# Changing an antibody Fv against a carrier domain-containing protein

The target was the carrier domain-containing protein of Oleiagrimonas sp. MCCC 1A03011.

Target sequence: MENIREDDKFFELGVSSLTIIELQLAIEEELGVSVPTSELMRLQTMKEWIEAYGDRASQEAARSAMVPPRI

Starting Fv, numbered sequentially along each chain: VH: QVQLVQSGGGLVQPGGSLRVSCAASGFTYRKKYVDWVRQAPGKGFEWVGRSRRKGKKWTTEYAASVRGRFTISRHTSEDLLYLELNTVKTEDTAVYFCAREVTEIDPELGQLIKDTIWGQGTMVTVSS VL: DIQMTQSPSSVSASVGDRVIITCRASQGIRGYVAWYQQKPGRAPRLLIYDASSLASGVPSRFSGRGSGTEFTLTINSLQPEDFATYYCQQDYSYPYTFGGGTKVEIK

Structure prediction before any mutation:
């Protein structure tokens, strides 16, 4: 498996579209947080995906009086 | 095929308690969350709360209108969830639904496709 | 809390008509909108998620649009089975609020 850096673009690494979708599913199952596919597909790097999921988790929880602790 | 089957409910006095159950059947092993949503007779919907799996832990969020009075819990089996209504008020009268997300890969579209599966609803009437 | 203002509250239309239902959020919610169909005495059915994505098994005559604060559900050619009340819901942040509903009646 090649080293994948946060700044590497998925397209330039030759990652298949199916692999990207499987990654999306795996991340969302692990984190319990979803980001719309249309938002993710505009992003080109793993770093951008990490930021998107992090932002979503924070923004979702900011309105709850019983916000779950970050894990 | 995944289904949610609800049970419990009925008539309860103000200040009383009751429990509504939501049982999953079919294949439900990869569920992110379960919502509880209620609909007062002839009215729209109010989200009640969400229980979700974050990694290996379960967390729960509640609407302000029910926080401290309602509890979402689960049986030792992850396929059975409860909504425990305590210190009920007349404004809690509603049909209560559980709902769960189902997500799969659509190989023809090359993307995730989602659905939300709802239980059949359970009527709770709070009346003296 | 984020308010979802839905319009119209009802509409009468004929089979084959295009029906457009609008939902406005009280603040920006990006594309975090779902649309549901509910028939009397039934649980809701998901039609659209993420503002524009069709849920599993939903006919292509349904479509969703919008981002930010303004969202629409379009039924492109109304069918007899589309008699129902339609609701939007935001899932941007807790509590996940619903619009007031739009009852679609066939003339």
């Amino acid at each position: 498996m090649e080293n994948i850096r946060e700044d590497d673009k998925f397209f330039e690494l030759g990652v298949s579209s199916l692999t990207i979708i499987e990654l999306q599913l795996a991340i969302e199952e692990e984190l319990g947080v979803s980001v719309p596919t249309s938002e993710l597909m505009r992003l080109q790097t793993m770093k951008e995906w990490i930021e998107a999921y992090g932002d979503r988790a924070s923004q979702e929880a900011a309105r709850s009086a019983m916000v779950p602790p970050r894990i | 095929q995944v289904q949610l089957v609800q049970s419990g409910g009925g008539l309860v006095q103000p200040g009383g308690s009751l429990r509504v159950s939501c049982a999953a059947s079919g294949f439900t092993y990869r569920k992110k969350y379960v919502d509880w949503v209620r609909q007062a007779p002839g009215k729209g919907f109010e989200w009640v709360g969400r229980s979700r799996r974050k990694g290996k832990k379960w967390t729960t969020e509640y609407a302000a209108s029910v926080r401290g009075r309602f509890t979402i819990s689960r049986h030792t089996s992850e396929d059975l969830l409860y909504l425990e209504l305590n210190t009920v008020k007349t404004e809690d009268t509603a049909v209560y639904f559980c709902a769960r997300e189902v997500t799969e890969i659509d190989p023809e579209l090359g993307q995730l496709i989602k659905d939300t599966i709802w239980g059949q609803g359970t009527m709770v009437t709070v009346s003296s | 809390d984020i308010q979802m203002t839905q319009s119209p509250s009802s509409v009468s239309a004929s089979v084959g008509d295009r029906v457009i239902i609008t939902c406005r959020a009280s603040q920006g919610i990006r594309g975090y909108v779902a649309w549901y169909q509910q028939k009397p005495g039934r649980a809701p059915r998901l039609l659209i998620y993420d503002a524009s994505s069709l849920a599993s098994g939903v006919p292509s005559r349904f479509s969703g649009r919008g981002s930010g604060t303004e969202f629409t559900l379009t039924i492109n050619s109304l069918q007899p089975e589309d008699f129902a009340t339609y609701y939007c819901q935001q899932d941007y942040s807790y509590p996940y609020t619903f619009g007031g509903g739009t009852k679609v009646e066939i003339k």

All structures, and the effect of every change on binding, were predicted by computation rather than measured.

## Step 1: heavy-chain G55V; light-chain G31N, Y94F

In the starting design, the first reference, heavy-chain Gly55 hydrogen-bonded backbone to backbone with target Glu30. Light-chain Gly31 grazed target Glu39, and Tyr94 rested on target Ser64. Predicted binding was about unchanged, and the reference stayed.

Val55 kept the bond and added packing, Asn31 remained peripheral, and Phe94 engaged target Glu60. The loss of a salt bridge between heavy-chain Arg30 and target Glu29 may have offset these additions.

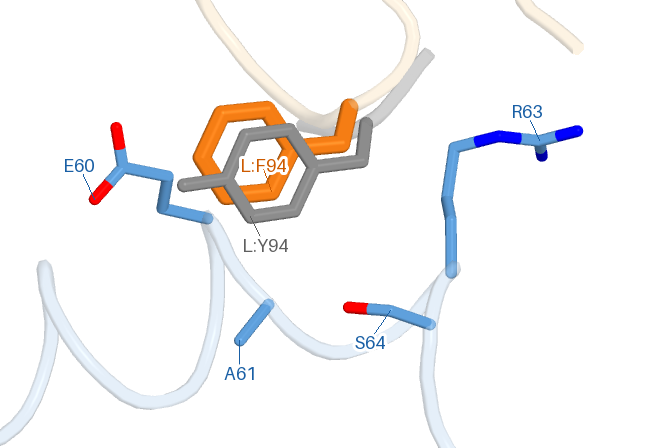
Light-chain Y94F, old side chain gray and new orange, with target Glu60, Arg63 and Ser64 in blue. Throughout, dashed lines are the polar contacts of just the one model drawn; only those that persist from model to model count as bonds in the text.

## Step 2: heavy-chain E101Q; light-chain Y92A, Y94E

Light-chain Tyr92 made backbone hydrogen bonds to target Arg56 and Gln59 and lay against the latter, while Tyr94 met target Ser64. Heavy-chain Glu101 had no stable contact. The mutant's predicted binding was greatly diminished.

It could not be placed reliably on the target. Removing two aromatic rings plausibly cost both packing and loop support.

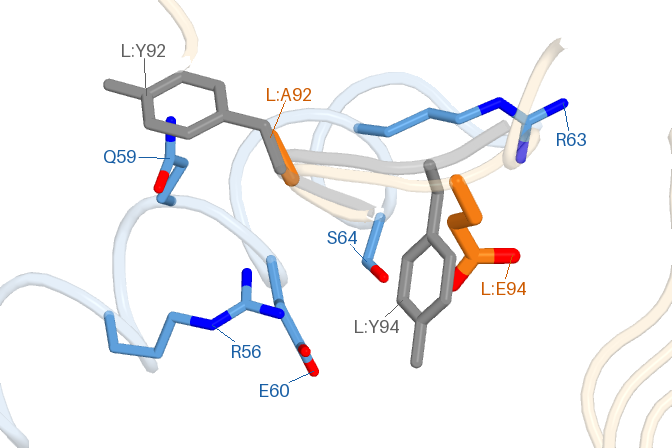
Light-chain Y94E and Y92A with target Arg56, Gln59 and Ser64.

## Step 3: heavy-chain K32A, Y33P, R52V; light-chain Y96L

Heavy-chain Lys32 and Arg52 formed salt bridges with target Glu28 and Glu60, respectively, while Tyr33 had no lasting contact. Light-chain Tyr96 hydrogen-bonded to the same Glu60. With these changes, the binder was expected to bind far less avidly.

No dependable complex emerged. Nonpolar replacements probably left the target's carboxylates without partners, and proline may have distorted its loop.

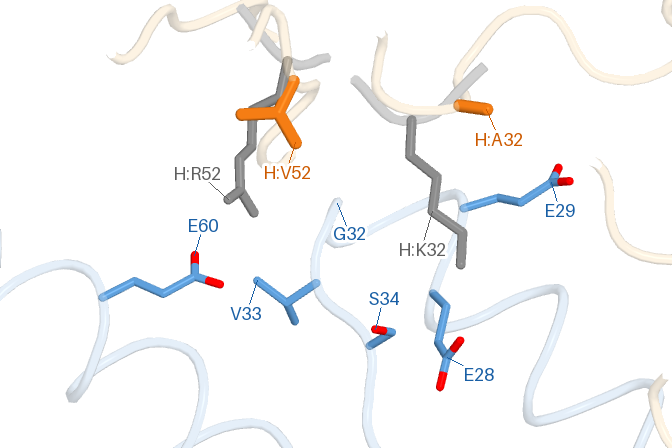
Heavy-chain R52V and K32A with target Glu28, Gly32 and Glu60.

## Step 4: heavy-chain R52Q, K54N, K57R

Heavy-chain Arg52 held the target's Gly32 backbone as well as Glu60. Lys54 brushed target Glu30 and Leu31, and Lys57 had no steady partner. Against the variant, the predicted advantage went to the reference.

The new contacts were uncertain, but losing positive charge beside an acidic surface was a likely cost.

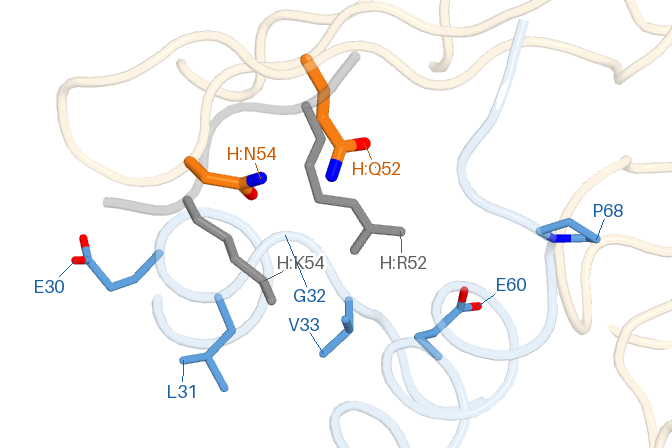
Heavy-chain K54N and R52Q with target Glu30, Gly32 and Glu60.

## Step 5: heavy-chain R30K, Q111L; light-chain S93D

Heavy-chain Arg30 packed and paired with target Glu29, and Gln111 skimmed target Ile21 and Thr37. Light-chain Ser93 lightly touched target Gln59 and Arg63. Together, the changes lowered predicted affinity.

Lys30 scarcely reached target Glu29, and Leu111 added no packing. Asp93 formed a salt bridge with target Arg63, but light-chain Asp1 lost its own, so the exchange probably brought little compensation.

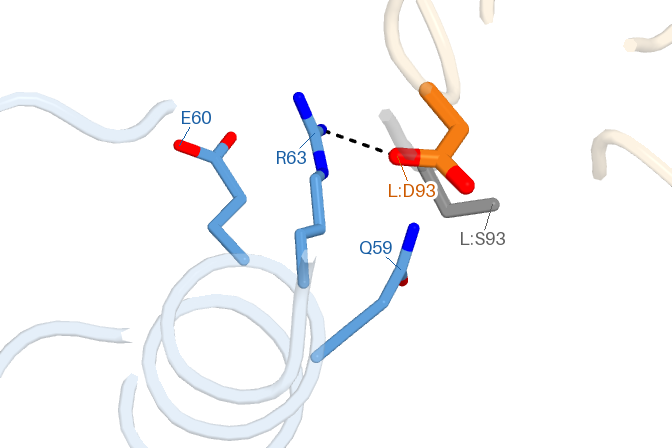
Light-chain S93D with target Gln59, Glu60 and Arg63.

## Step 6: heavy-chain R50Y; light-chain R30Y, S93D, Y96V

Light-chain Arg30 paired with target Glu39, Tyr96 bonded to target Glu60, and Ser93 was peripheral. Heavy-chain Arg50 had no stable contact. Introduced into the binder, the changes severely compromised computed affinity.

The binding geometry was unresolved. Removing two arginines and adding an aspartate probably suited the glutamate-rich site poorly.

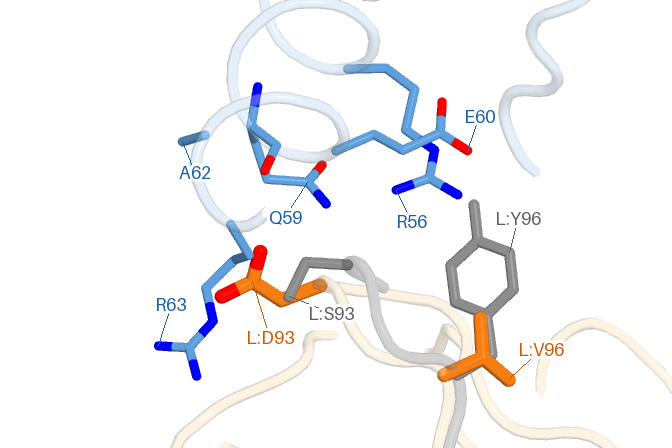
Light-chain S93D and Y96V, laid onto the reference's pose, with target Arg56, Glu60 and Arg63.

## Step 7: heavy-chain R52S; light-chain R30T, Y32V

Heavy-chain Arg52 and light-chain Arg30 paired with target Glu60 and Glu39, respectively. Light-chain Tyr32 lay against target Pro36 and Arg56. Predicted binding was much weakened relative to the reference.

No reliable arrangement was found. The short replacements presumably could reproduce neither the salt bridges nor the broad face of the ring.

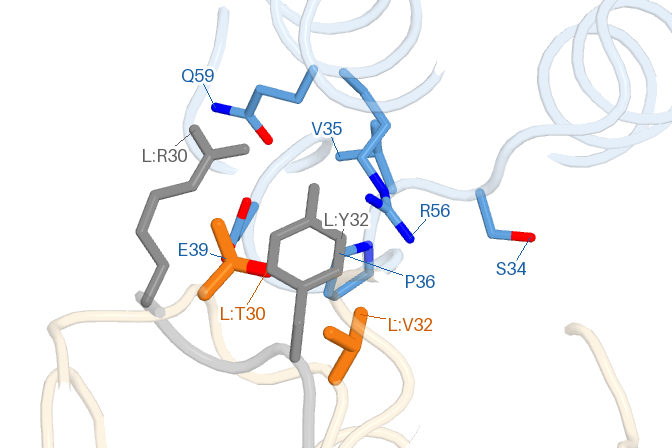
Light-chain Y32V and R30T with target Pro36, Glu39 and Arg56.

## Step 8: heavy-chain G110V; light-chain G31Y, Y92T

Heavy-chain Gly110 grazed target Ile21, light-chain Gly31 grazed target Glu39, and light-chain Tyr92 engaged target Arg56 and Gln59. In this mutant, modelled binding was diminished.

Its placement was uncertain. Loss of the Tyr92 ring or crowding at a former glycine could have been responsible.

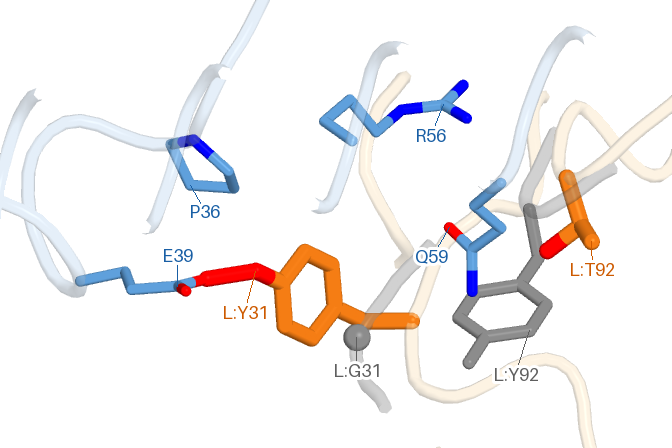
Light-chain Y92T and G31Y with target Pro36, Glu39, Arg56 and Gln59.

## Step 9: heavy-chain G110P; light-chain D91E, S93D

Light-chain Asp91 made a backbone hydrogen bond to target Arg56, while light-chain Ser93 and heavy-chain Gly110 made only glancing contacts. With these changes, the binder was expected to bind much as before, and the reference was retained.

Pro110 reached target Ser17 and Leu18, and Glu91 kept the backbone bond. Asp93 again replaced light-chain Asp1 as the partner of target Arg63. The contacts did not explain why the extra packing brought no gain.

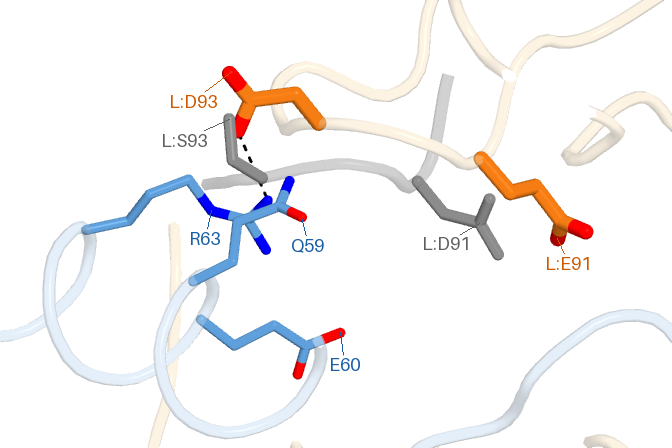
Light-chain S93D and D91E with target Gln59, Glu60 and Arg63.

## Step 10: heavy-chain R52L, G110R; light-chain Y32L, D50T

Heavy-chain Arg52 held target Gly32 and Glu60, and Gly110 lay near target Ile21. Light-chain Tyr32 and Asp50 both rested on target Pro36. The predicted comparison favored the reference by a wide margin.

No trustworthy complex was obtained. As in step 7, losing Arg52 and Tyr32 together may have loosened the hold of both chains.

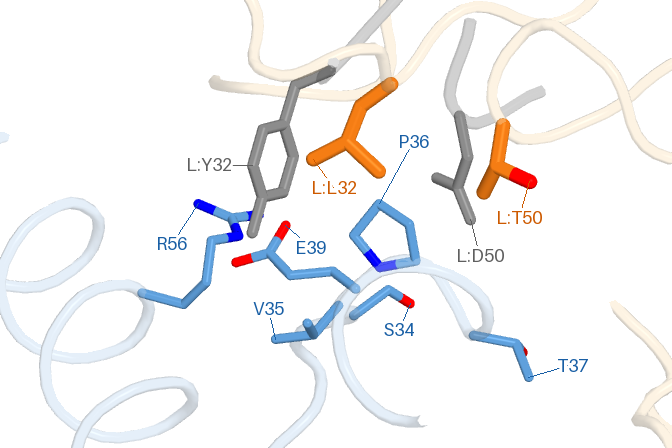
Light-chain Y32L and D50T with target Pro36, Glu39 and Arg56.

## Step 11: heavy-chain Y29S, R53S, T103K

Heavy-chain Thr103, in CDR-H3, lay against Leu25 on a target helix. Arg53 brushed target Gly32, and Tyr29 had no steady contact. These changes raised predicted affinity, and the variant became the reference.

Lys103 kept the Leu25 contact and, as the pose shifted, took over the salt bridge to target Glu28 from heavy-chain Lys32. Heavy-chain Arg30 lost its bridge to target Glu29, while light-chain Tyr32 gained a hydrogen bond to target Glu39. Lysine's hydrocarbon stem and charged tip seemed suited to a leucine and a glutamate one helical turn apart, although the serines may also have contributed.

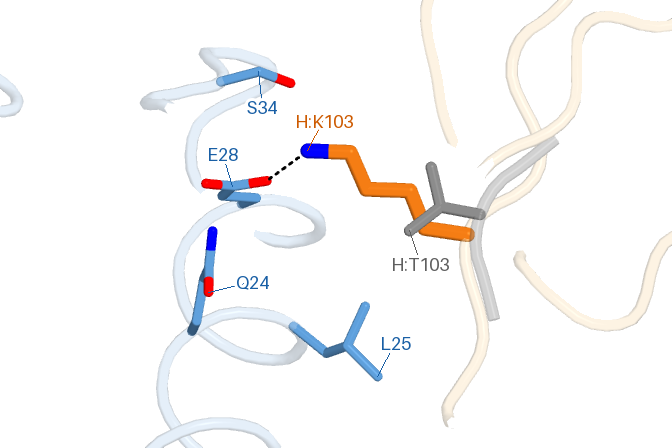
Heavy-chain T103K with target Leu25, Glu28 and Ser34.

## Step 12: heavy-chain G55K, G110V; light-chain G31L, Y96K

In the new reference, heavy-chain Gly55 and light-chain Gly31 had no stable contacts, and heavy-chain Gly110 skimmed target Ile21. Light-chain Tyr96 packed against and hydrogen-bonded to target Glu60. Introduced together, the changes improved computed affinity and were all carried forward.

Lys55 and Lys96 formed salt bridges with target Glu30 and Glu60, respectively. Val110 covered target Ser17 and Leu18, and Leu31 met target Pro36 and Glu39. These additions apparently outweighed the closeness of Lys96 to target Arg56 and the loss of heavy-chain Arg52's salt bridge. G110V had also appeared in step 8, a reminder that a group's outcome need not apply to each member.

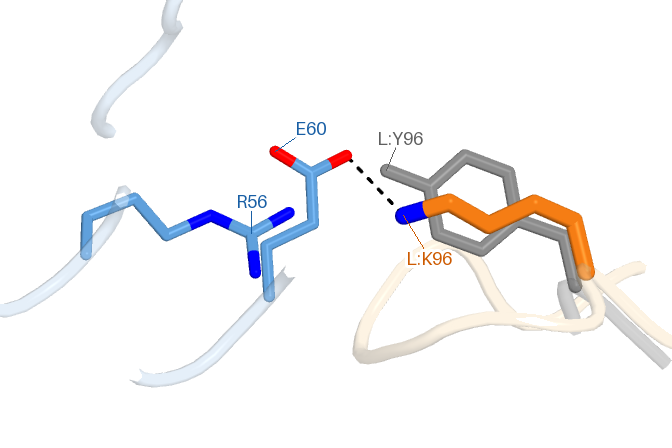
Light-chain Y96K with target Arg56 and Glu60.

## Step 13: heavy-chain R50K; light-chain Y32D, Y92R, Y94F

Heavy-chain Arg50 now paired with target Glu60, which light-chain Tyr94 also engaged. Light-chain Tyr32 and Tyr92 together covered target Pro36, Arg56 and Gln59. Binding was predicted to be sharply weakened relative to the reference.

The pose moved, and Lys50 and Phe94 lost steady contact. Asp32 paired with target Arg56, while Arg92 paired with target Asp55 but approached the like charge of Arg56. The new salt bridges seemingly could not replace the lost ring packing and Glu60 contacts.

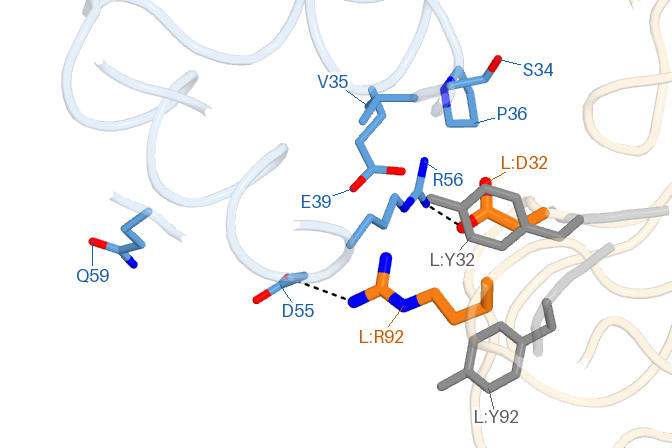
Light-chain Y32D and Y92R with target Pro36, Asp55 and Arg56.

## Step 14: light-chain L31A, Y32F, Y92D

Light-chain Leu31 rested on target Pro36 and Glu39, Tyr32 on target Pro36 and Arg56, and Tyr92 on target Gln59. The mutant's predicted binding was greatly diminished.

Its contacts could not be assigned with confidence. Smaller side chains at 31 and 92 probably cost packing, and the missing Tyr32 hydroxyl may also have mattered.

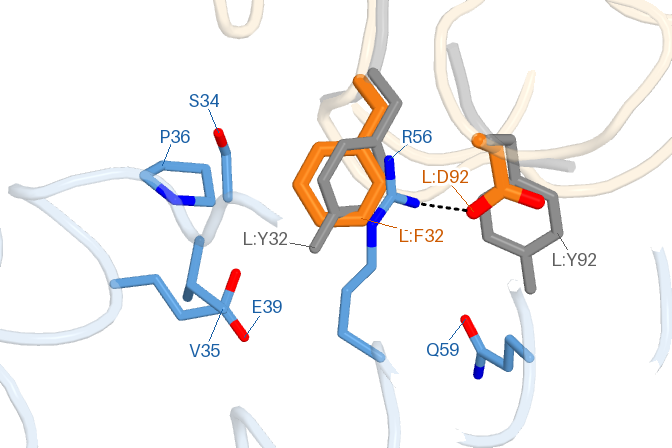
Light-chain Y32F and Y92D with target Pro36, Arg56 and Gln59.

## Step 15: heavy-chain L112Y; light-chain Q27T, Y32Q

Heavy-chain Leu112 lay against target Gln24 and Leu25. Light-chain Gln27 grazed target Ala65, and Tyr32 covered target Pro36 and Arg56. With these changes, the binder was expected to bind less avidly.

Tyr112 kept the same partners, and Gln32 stayed on target Pro36 while hydrogen-bonding to target Ser34 and Arg56. However, the pose shifted, and heavy-chain Arg50 and Lys55 lost their salt bridges, possibly outweighing the local gains.

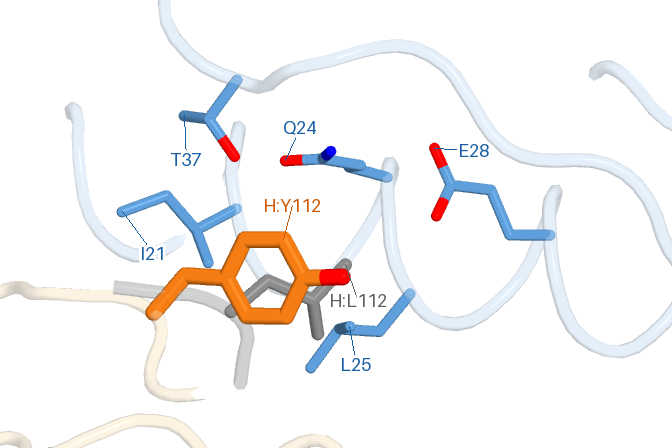
Heavy-chain L112Y with target Ile21, Gln24 and Leu25.

## Step 16: heavy-chain R30Y; light-chain D50V, K96T

Heavy-chain Arg30 by now only brushed target Glu29. Light-chain Asp50 rested on target Pro36, and Lys96 paired with target Glu60. The predicted advantage lay heavily with the reference.

Val50 met target Ser34 and Pro36, but Tyr30 and Thr96 had no stable contacts. In the altered pose, heavy-chain Arg50 and Lys55 also lost their salt bridges. Depriving target Glu60 of its positive partners was a likely cause.

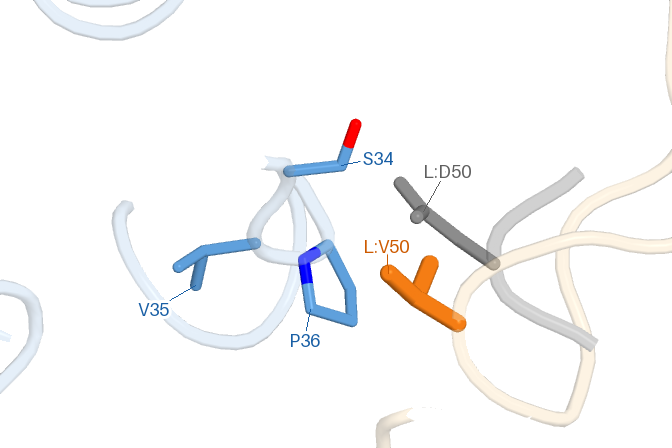
Light-chain D50V with target Ser34, Val35 and Pro36.

## Step 17: heavy-chain E104Y; light-chain D91E, S93K

Light-chain Asp91 made its backbone bond to target Arg56 but sat near the like charge of target Glu60, against which light-chain Ser93 packed. Heavy-chain Glu104 had no steady contact. The changes raised predicted affinity and were kept.

Glu91 preserved the bond without the close charge repulsion, Lys93 lay against target Glu60, and Tyr104 just reached target Leu25. Heavy-chain Lys54 replaced Lys55 in pairing with target Glu30. Reduced repulsion and a more positive binder plausibly helped.

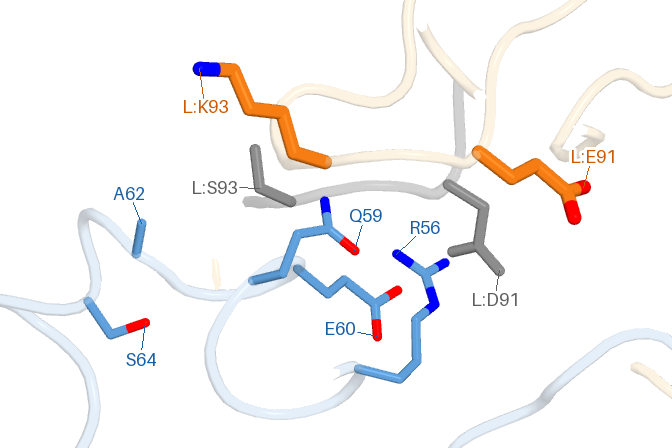
Light-chain S93K and D91E with target Arg56, Gln59 and Glu60.

## The final design and what the target favored

The best design combined steps 11, 12 and 17. It had a confidently modelled interface and was predicted to bind far better than the start.

Final sequence: VH: QVQLVQSGGGLVQPGGSLRVSCAASGFTSRKKYVDWVRQAPGKGFEWVGRSRSKKKKWTTEYAASVRGRFTISRHTSEDLLYLELNTVKTEDTAVYFCAREVKYIDPELVQLIKDTIWGQGTMVTVSS VL: DIQMTQSPSSVSASVGDRVIITCRASQGIRLYVAWYQQKPGRAPRLLIYDASSLASGVPSRFSGRGSGTEFTLTINSLQPEDFATYYCQQEYKYPKTFGGGTKVEIK

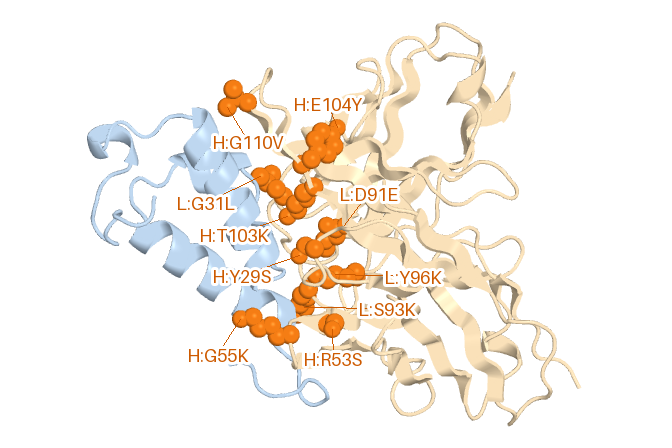
The final complex, target pale blue and binder pale orange, with side chains that differ from the start as orange spheres.

The predictions favored long, positive side chains facing the target's glutamates. Heavy-chain Lys103, Lys32, Lys31 and Lys54 lined target Glu28 to Glu30, and light-chain Arg30 met target Glu39. Heavy-chain Arg50 and light-chain Lys96 shared target Glu60.

The favored packing came from aliphatic heavy-chain Ile105, Val110 and Leu112 along the target's helical surface from Ser17 to Leu25. Light-chain Leu31 and Tyr32 covered target Pro36, while light-chain Tyr92 and Tyr94 combined packing with backbone bonds around target Gln59 and Glu60.

No change was tested alone, so individual preferences remained inferences. Still, predicted binding fell in every variant that replaced heavy-chain Arg52, light-chain Tyr32 or light-chain Tyr92, or that put leucine, valine or threonine at light-chain 96. The predictions favored avoiding those changes, and adding positive charge and packing around the existing aromatic contacts.